User: The target is an RraA family protein.
Target sequence: MRSLDAASINDALRKRGSVDESIKPIKQGDFVCGPAFTAKCCPGDMLTALKALDDISEGEVLVIDGGGITKFSLFGDLMAMQAKLKKVAGVVVDGAIRDVKSIRGEGLPVFCRGIVTKAGTATRLGEINVPIVCGGIIVNPETG
Starting binder: QPKPKFDLEMFDSFLFFYDEMMEQAKEAEEDGEMSPENIEELKKIARRWFKRFVKAFEKELKK

This is the structural model for those sequences.
Amino acid sequence: MRSLDAASINDALRKRGSVDESIKPIKQGDFVCGPAFTAKCCPGDMLTALKALDDISEGEVLVIDGGGITKFSLFGDLMAMQAKLKKVAGVVVDGAIRDVKSIRGEGLPVFCRGIVTKAGTATRLGEINVPIVCGGIIVNPETG
Amino acid sequence: QPKPKFDLEMFDSFLFFYDEMMEQAKEAEEDGEMSPENIEELKKIARRWFKRFVKAFEKELKK
Repeated sequence: MRSLDAASINDALRKRGSVDESIKPIKQGDFVCGPAFTAKCCPGDMLTALKALDDISEGEVLVIDGGGITKFSLFGDLMAMQAKLKKVAGVVVDGAIRDVKSIRGEGLPVFCRGIVTKAGTATRLGEINVPIVCGGIIVNPETG
Repeated sequence: QPKPKFDLEMFDSFLFFYDEMMEQAKEAEEDGEMSPENIEELKKIARRWFKRFVKAFEKELKK
């Protein structure tokens, strides 16, 4: 049993045709590398992402499956601060985030599908460290 | 030179975030959408995040 590392995720996100070009870095030239730690969120809800960020280890990449919904943010500056404090290698959101200006200032590599101020709810727990789809590709959780 | 990231405005933002999450949790509990276990999990996450913010803030003050 093998897991994909973040270099594989980064390559897949940049490949044409099979990856949704809508998932972009918030700062040009950013890249992400590390084992994937996945969160499969319930629609419009960030509780799974909060728990995944609380559980993730140094050097891993948080990959949030928001189902491509961009009406509610699933990640923001407080979560980015926690990711920095825990030395998370980067964050990839198939969904929306907020606080992009603040997050850019922190130097954390973050990729997202959209930007919206309205935060999601945090009441329903989905699945952590399961295979997910991000940008049209399958991301398997990693070994760490 | 690096700017302070962990200041009093950050703690205010965290408290506002926490209040919003707890209000949503109350509504969801009343509707049967959120279990007491998930409420406790959210509280535990918030406590750990708060401790990390405090620790980081204290470290910045000592520089």

Reply: Every structure and binding outcome here is a prediction, with no experimental measurement behind it.

User: Categorise the prediction for E33Y+F53L: affinity-enhancing, reducing or neutral? The binder's loop residue Glu33 forms a salt bridge with target Arg124, and Phe53 in helix 2 packs against target Leu78, Met81, Gln82 and Leu85.

Reply: Predicted affinity-neutral, so the starting binder stays. Both new side chains only graze the target, yet the thinner contact has no evident cost.

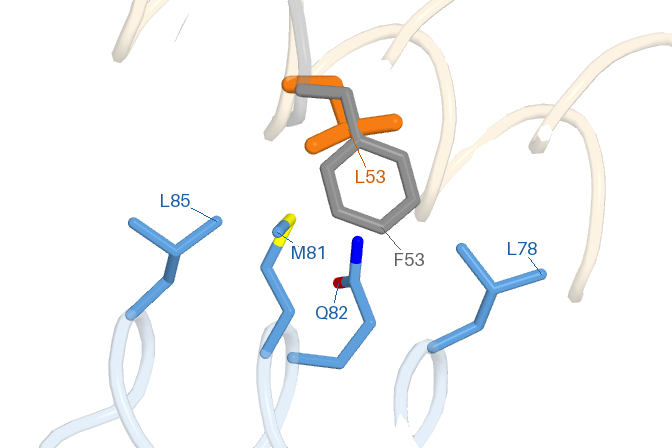
F53L beside target Leu78, Met81, Gln82 and Leu85, with the old side chain gray, the new one orange and target residues blue. The close-ups each come from a single predicted structure, whose polar contacts are dashed; the description keeps to bonds found in a majority of the models.

User: How does R48A affect predicted binding? Arg48, in helix 2, makes a salt bridge with target Asp54.

Reply: Predicted strength is essentially unaffected, and the substitution is not kept. Alanine hardly reaches Asp54, which suggests this bridge is dispensable.

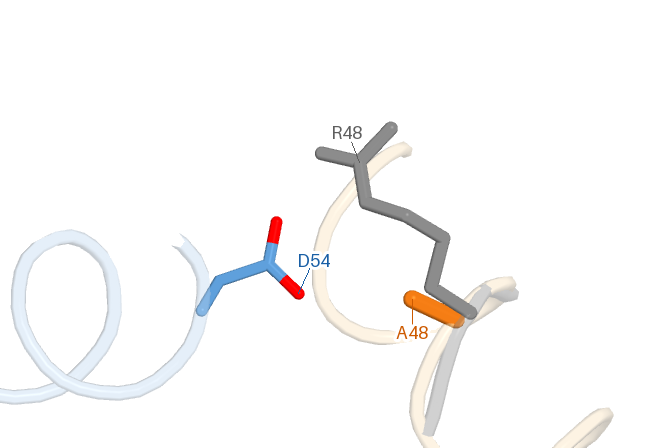
R48A beside target Asp54.

User: Should I prioritize E33F, which replaces the glutamate paired with target Arg124?

Reply: No, predicted binding falls. Phe33 finds no stable contact, and binder Arg52 loses its bridge to target Asp54. The ring apparently offers nothing in exchange for the lost charge pair.

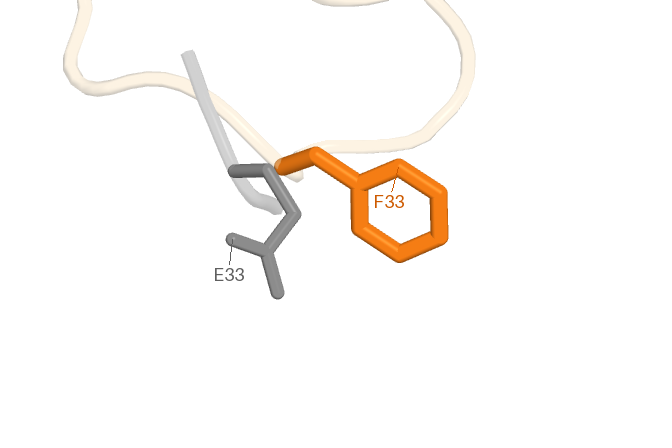
E33F, with the old binder overlaid on the new pose and no target residue near enough to draw.

User: Gain, loss or no change from R48K+R52M? Both helix 2 arginines bridge to target Asp54; Arg52 also hydrogen-bonds to target Gln82 and lies near the like-charged Lys86.

Reply: A predicted loss. Lys48 keeps its bridge, while Met52 rests against target Gln82, Leu85 and Lys86 without the polar bonds. Losing those may matter, though neither substitution is isolated.

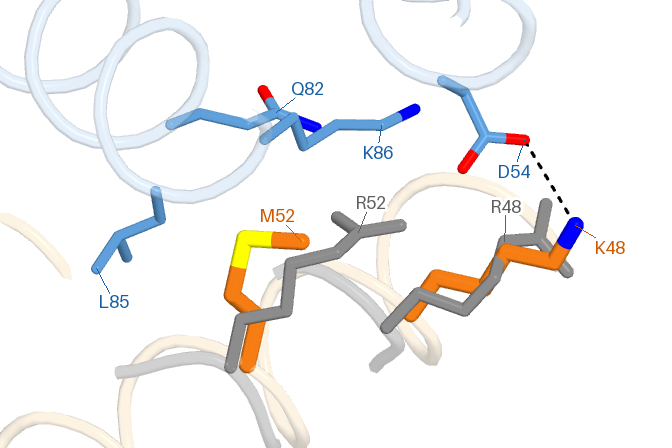
R48K+R52M beside target Asp54, Gln82, Leu85 and Lys86.

User: Rank E33I+R52D against the best design so far. It replaces the residues bridging to target Arg124 and Asp54.

Reply: The mutant is predicted to bind more strongly, and both substitutions carry forward. Ile33 packs against Arg124, and Asp52 keeps a hydrogen bond to target Gln82. Removing a positive charge near target Lys86 may help, but Met52 did that too, so the retained bond or Ile33 could also matter.

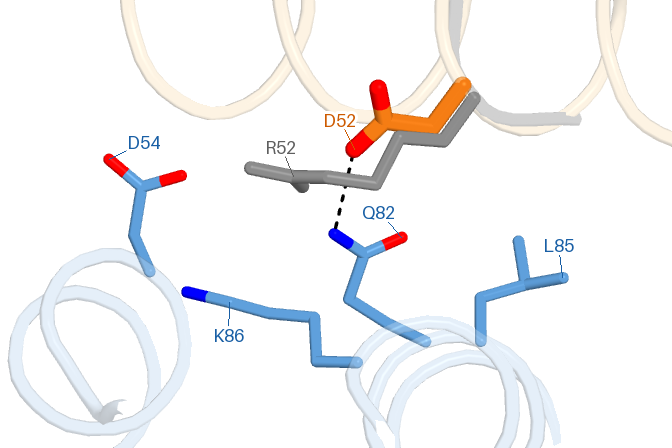
R52D beside target Asp54, Gln82, Leu85 and Lys86.

User: Is R48H+W49K+D52Y predicted to bind worse? Arg48 pairs with target Asp54, and Asp52 bonds to target Gln82. Between them, Trp49 packs against target Leu50, Leu53, Met79 and Gln82 and hydrogen-bonds to Asp54.

Reply: Yes, far worse in the prediction. His48 and Lys49 both bond to Asp54, but Lys49 misses Leu53 and Met79, and Tyr52 trades its hydrogen bond for packing. Polar bonds probably cannot replace a large ring on this hydrophobic patch.

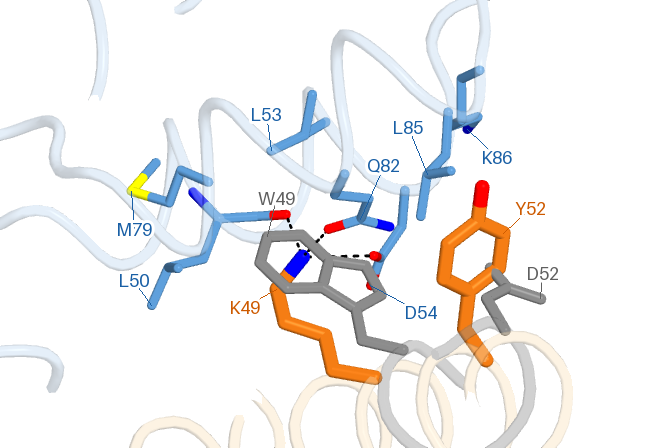
W49K+D52Y beside target Leu50, Leu53, Asp54, Met79, Gln82, Leu85 and Lys86.

User: How would you categorise F14M+Q24E+E41Q? In helix 1, Phe14 grazes target Leu78 and Gln24 packs on target Thr121. In helix 2, Glu41 bridges to target Lys51.

Reply: Affinity-reducing, as modelled. Met14 still only grazes Leu78, and Glu24 adds a hydrogen bond to the backbone of target Ala122. Neutral Gln41 touches Lys51 without a salt bridge, a plausible source of the loss.

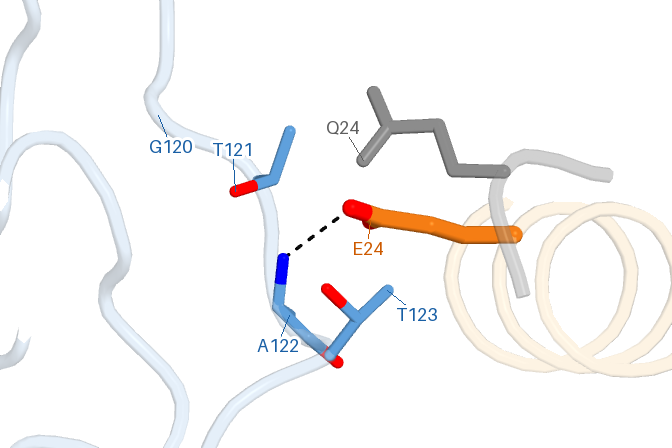
Q24E beside target Gly120, Thr121, Ala122 and Thr123.

User: What is the impact of F14W+N38H+L42G? Phe14 skims target Leu78, while Asn38 and Leu42 in helix 2 rest against target Leu47.

Reply: Computed binding strength decreases. Trp14 packs on Leu78 and His38 bonds to the backbone of target Leu125, but Gly42 scarcely meets Leu47. Glycine may also destabilize the helix, outweighing the added contacts.

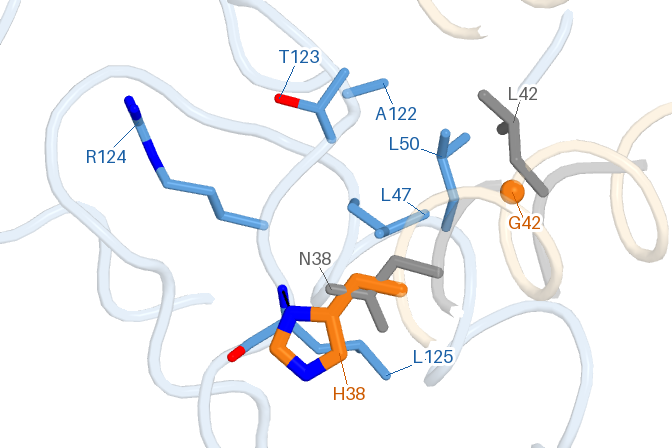
N38H+L42G beside target Leu47, Leu50 and Ala122 through Leu125.

User: Is F14L+I33A+I45V worth prioritizing? Phe14 grazes target Leu78, Ile33 packs on target Arg124, and Ile45 in helix 2 covers target Leu50, Lys51 and Asp54.

Reply: No, expected binding drops. Leu14 and Ala33 make only faint contact, Val45 loses Lys51, and binder Trp49 loses its bond to Asp54. The smaller side chains probably fill the interface less well.

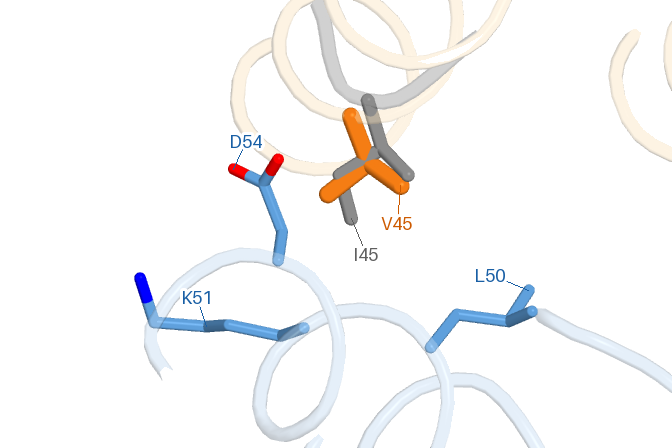
I45V beside target Leu50, Lys51 and Asp54.

User: Gain, loss or no change from P4V+S13W+F17Y? Pro4, in the N-terminal loop, brushes target Lys84. In helix 1, Ser13 brushes target Leu78, and Phe17 packs against target Met46 and Leu78.

Reply: A predicted loss. Val4 and Trp13 make no lasting contact, and Tyr17 keeps Leu78 but loses Met46. Its hydroxyl may suit that nonpolar spot poorly.

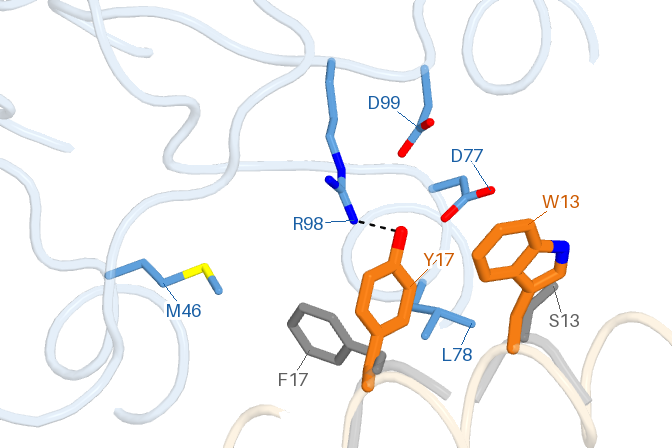
S13W+F17Y beside target Met46, Asp77, Leu78, Arg98 and Asp99.

User: Which is predicted to bind more strongly, K3E or the best design so far? Lys3, in the N-terminal loop, has no stable target contact.

Reply: The mutant, by prediction, so K3E is kept. Glu3 only brushes target Gly105 and Glu106, but neighboring Pro4 now packs against target Met81, Lys84 and Glu106. The benefit seems indirect, with the loop settling onto the target.

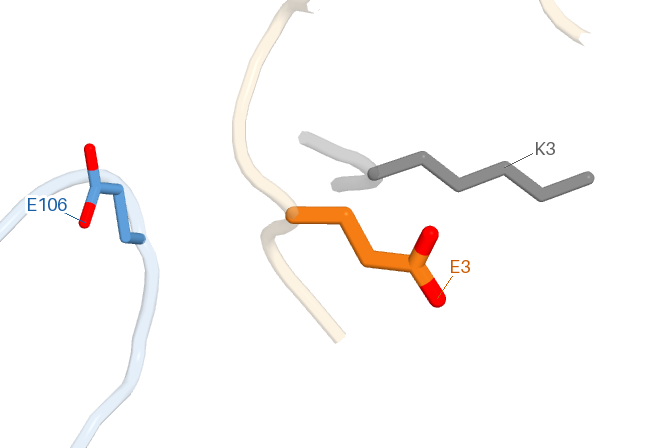
K3E beside target Glu106.

User: Is N38D+W49F+F53W expected to bind worse? Asn38 touches target Leu47; Trp49 covers target Leu50, Leu53, Met79 and Gln82 and bonds to Asp54; Phe53 meets target Met81, Gln82 and Leu85.

Reply: Yes, it is modelled as worse. Asp38 makes only glancing contacts, while Trp53 adds Leu78 and a bond to Gln82. Phe49 loses Leu50, Met79 and the hydrogen bond, which again suggests that tryptophan's size and ring NH matter there.

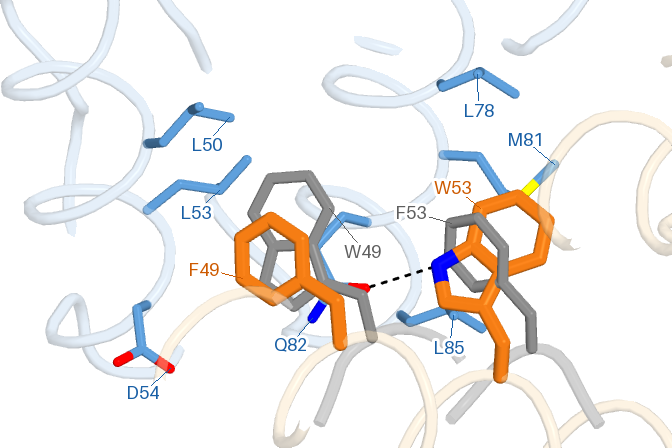
W49F+F53W beside target Leu50, Leu53, Asp54, Leu78, Met81, Gln82 and Leu85.

User: Categorise F6W+F17D+D52E. Loop residue Phe6 packs on target Met81 and Leu85, Phe17 on target Met46 and Leu78, and Asp52 bonds to target Gln82.

Reply: Strongly affinity-reducing in the prediction. Trp6 keeps both partners, but Asp17 loses Met46 and puts a charge against Leu78, which is probably costly. The longer Glu52 loses the hydrogen bond, so negative charge alone may not suffice there.

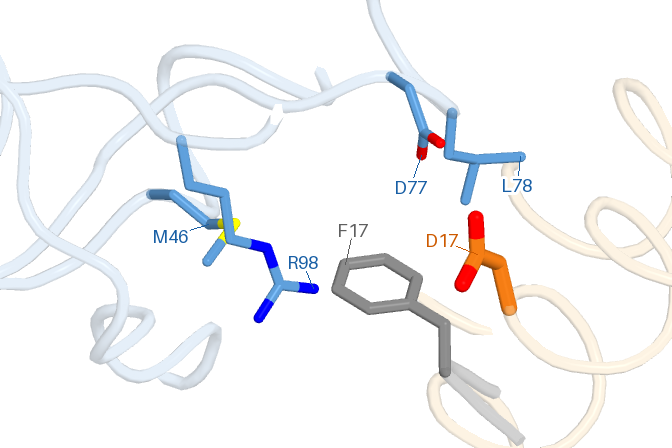
F17D beside target Met46, Asp77, Leu78 and Arg98.

User: What does F14R+E41D+A56G do to computed binding? Phe14 now packs on target Leu78, Glu41 bridges to target Lys51, and Ala56 in helix 2 touches target Leu85.

Reply: Predicted strength decreases sharply. Arg14 gains a bridge to target Asp77 and Asp41 keeps its own, but Gly56 loses Leu85 and binder Phe17 loses target Met46. Salt bridges apparently fail to offset lost packing and a possibly looser helix.

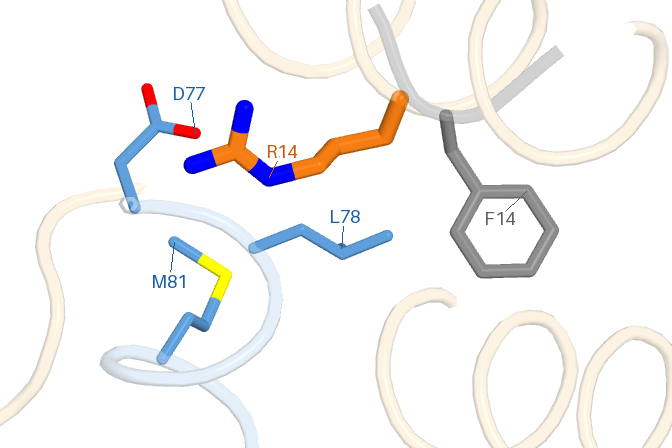
F14R beside target Asp77, Leu78 and Met81.

User: Should I prioritize F14L+A25V+D52K? Phe14 rests on target Leu78, Ala25 in helix 1 grazes target Thr123, and Asp52 bonds to target Gln82.

Reply: No, predicted binding falls steeply. Leu14 keeps Leu78, Val25 makes no stable contact, and Lys52 loses the hydrogen bond. Restoring positive charge near target Lys86 may add to the cost.

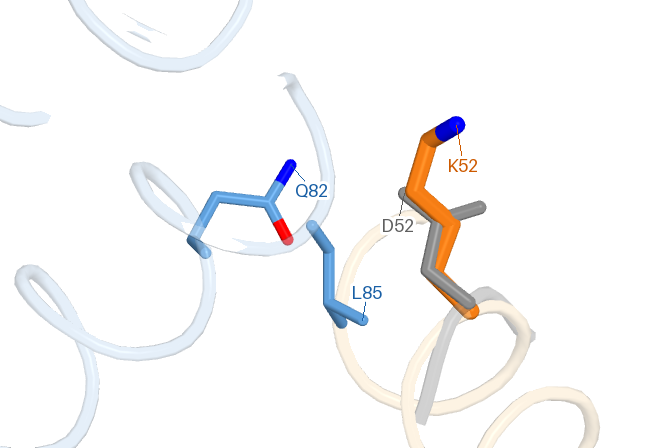
D52K beside target Gln82 and Leu85.

User: Gain, loss or no change from S13A+A25S+N38D? Ser13 grazes target Leu78, Ala25 grazes target Thr123, and Asn38 packs on target Leu47.

Reply: A predicted gain, and all three are kept. Ala13 still only grazes Leu78, while Ser25 and Asp38 have no stable contact. Binder Pro2 gains target Glu106 and Glu3 forms a backbone hydrogen bond with target Gly105, though helix 2 loses some packing. The substituted residues' contacts do not explain the gain.

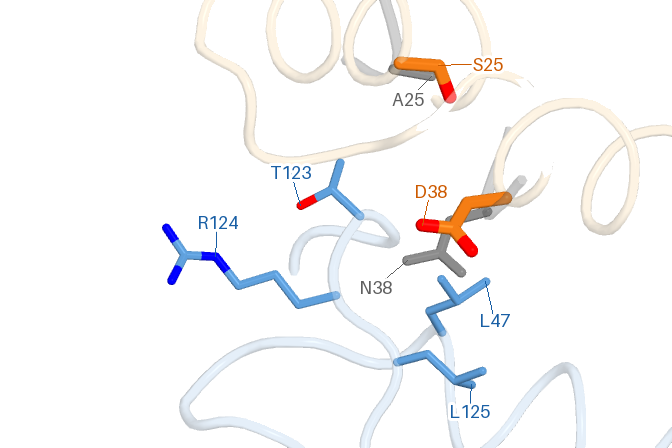
A25S+N38D beside target Leu47, Thr123, Arg124 and Leu125.

User: Which design is best overall, and what does this target want?

Reply: The best carries K3E+S13A+A25S+E33I+N38D+R52D. It is predicted to bind far better than the start, with a confidently modelled interface.
Final binder: QPEPKFDLEMFDAFLFFYDEMMEQSKEAEEDGIMSPEDIEELKKIARRWFKDFVKAFEKELKK

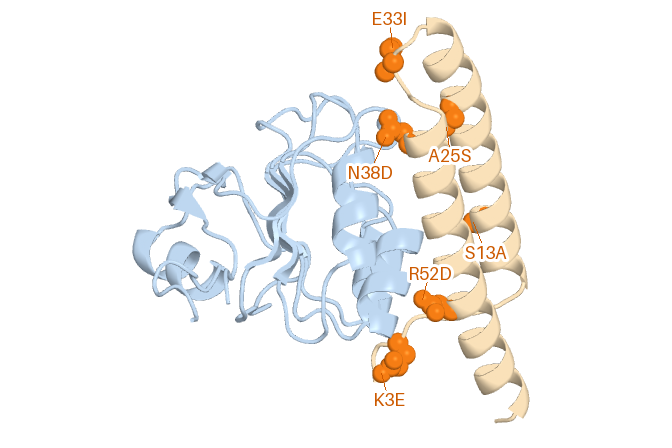
The final complex, with the target pale blue, the binder pale orange and side chains that differ from the start as orange spheres.

The predictions favor a hydrophobic center on the binder: Trp49 against target Leu50, Leu53 and Met79, Phe17 against Met46 and Leu78, and Ile45 beside Lys51 and Asp54. Binder Phe6, Met10, Phe53 and Ala56 together cover target Met81 and Leu85.

Around it, they favor a short acidic Asp52 bonding to target Gln82, Glu41 paired with target Lys51, and Ile33 against target Arg124. They also favor Glu3, which appears to seat the N-terminal loop near target Gly105 and Glu106. Binder Arg48 seems optional.

They disfavor phenylalanine at 33, shrinking 45 or 49, polar groups at 17, longer side chains at 52, glycine in helix 2 and replacing Phe14. Apart from the phenylalanine at 33, these warnings come from combined substitutions and remain inferences.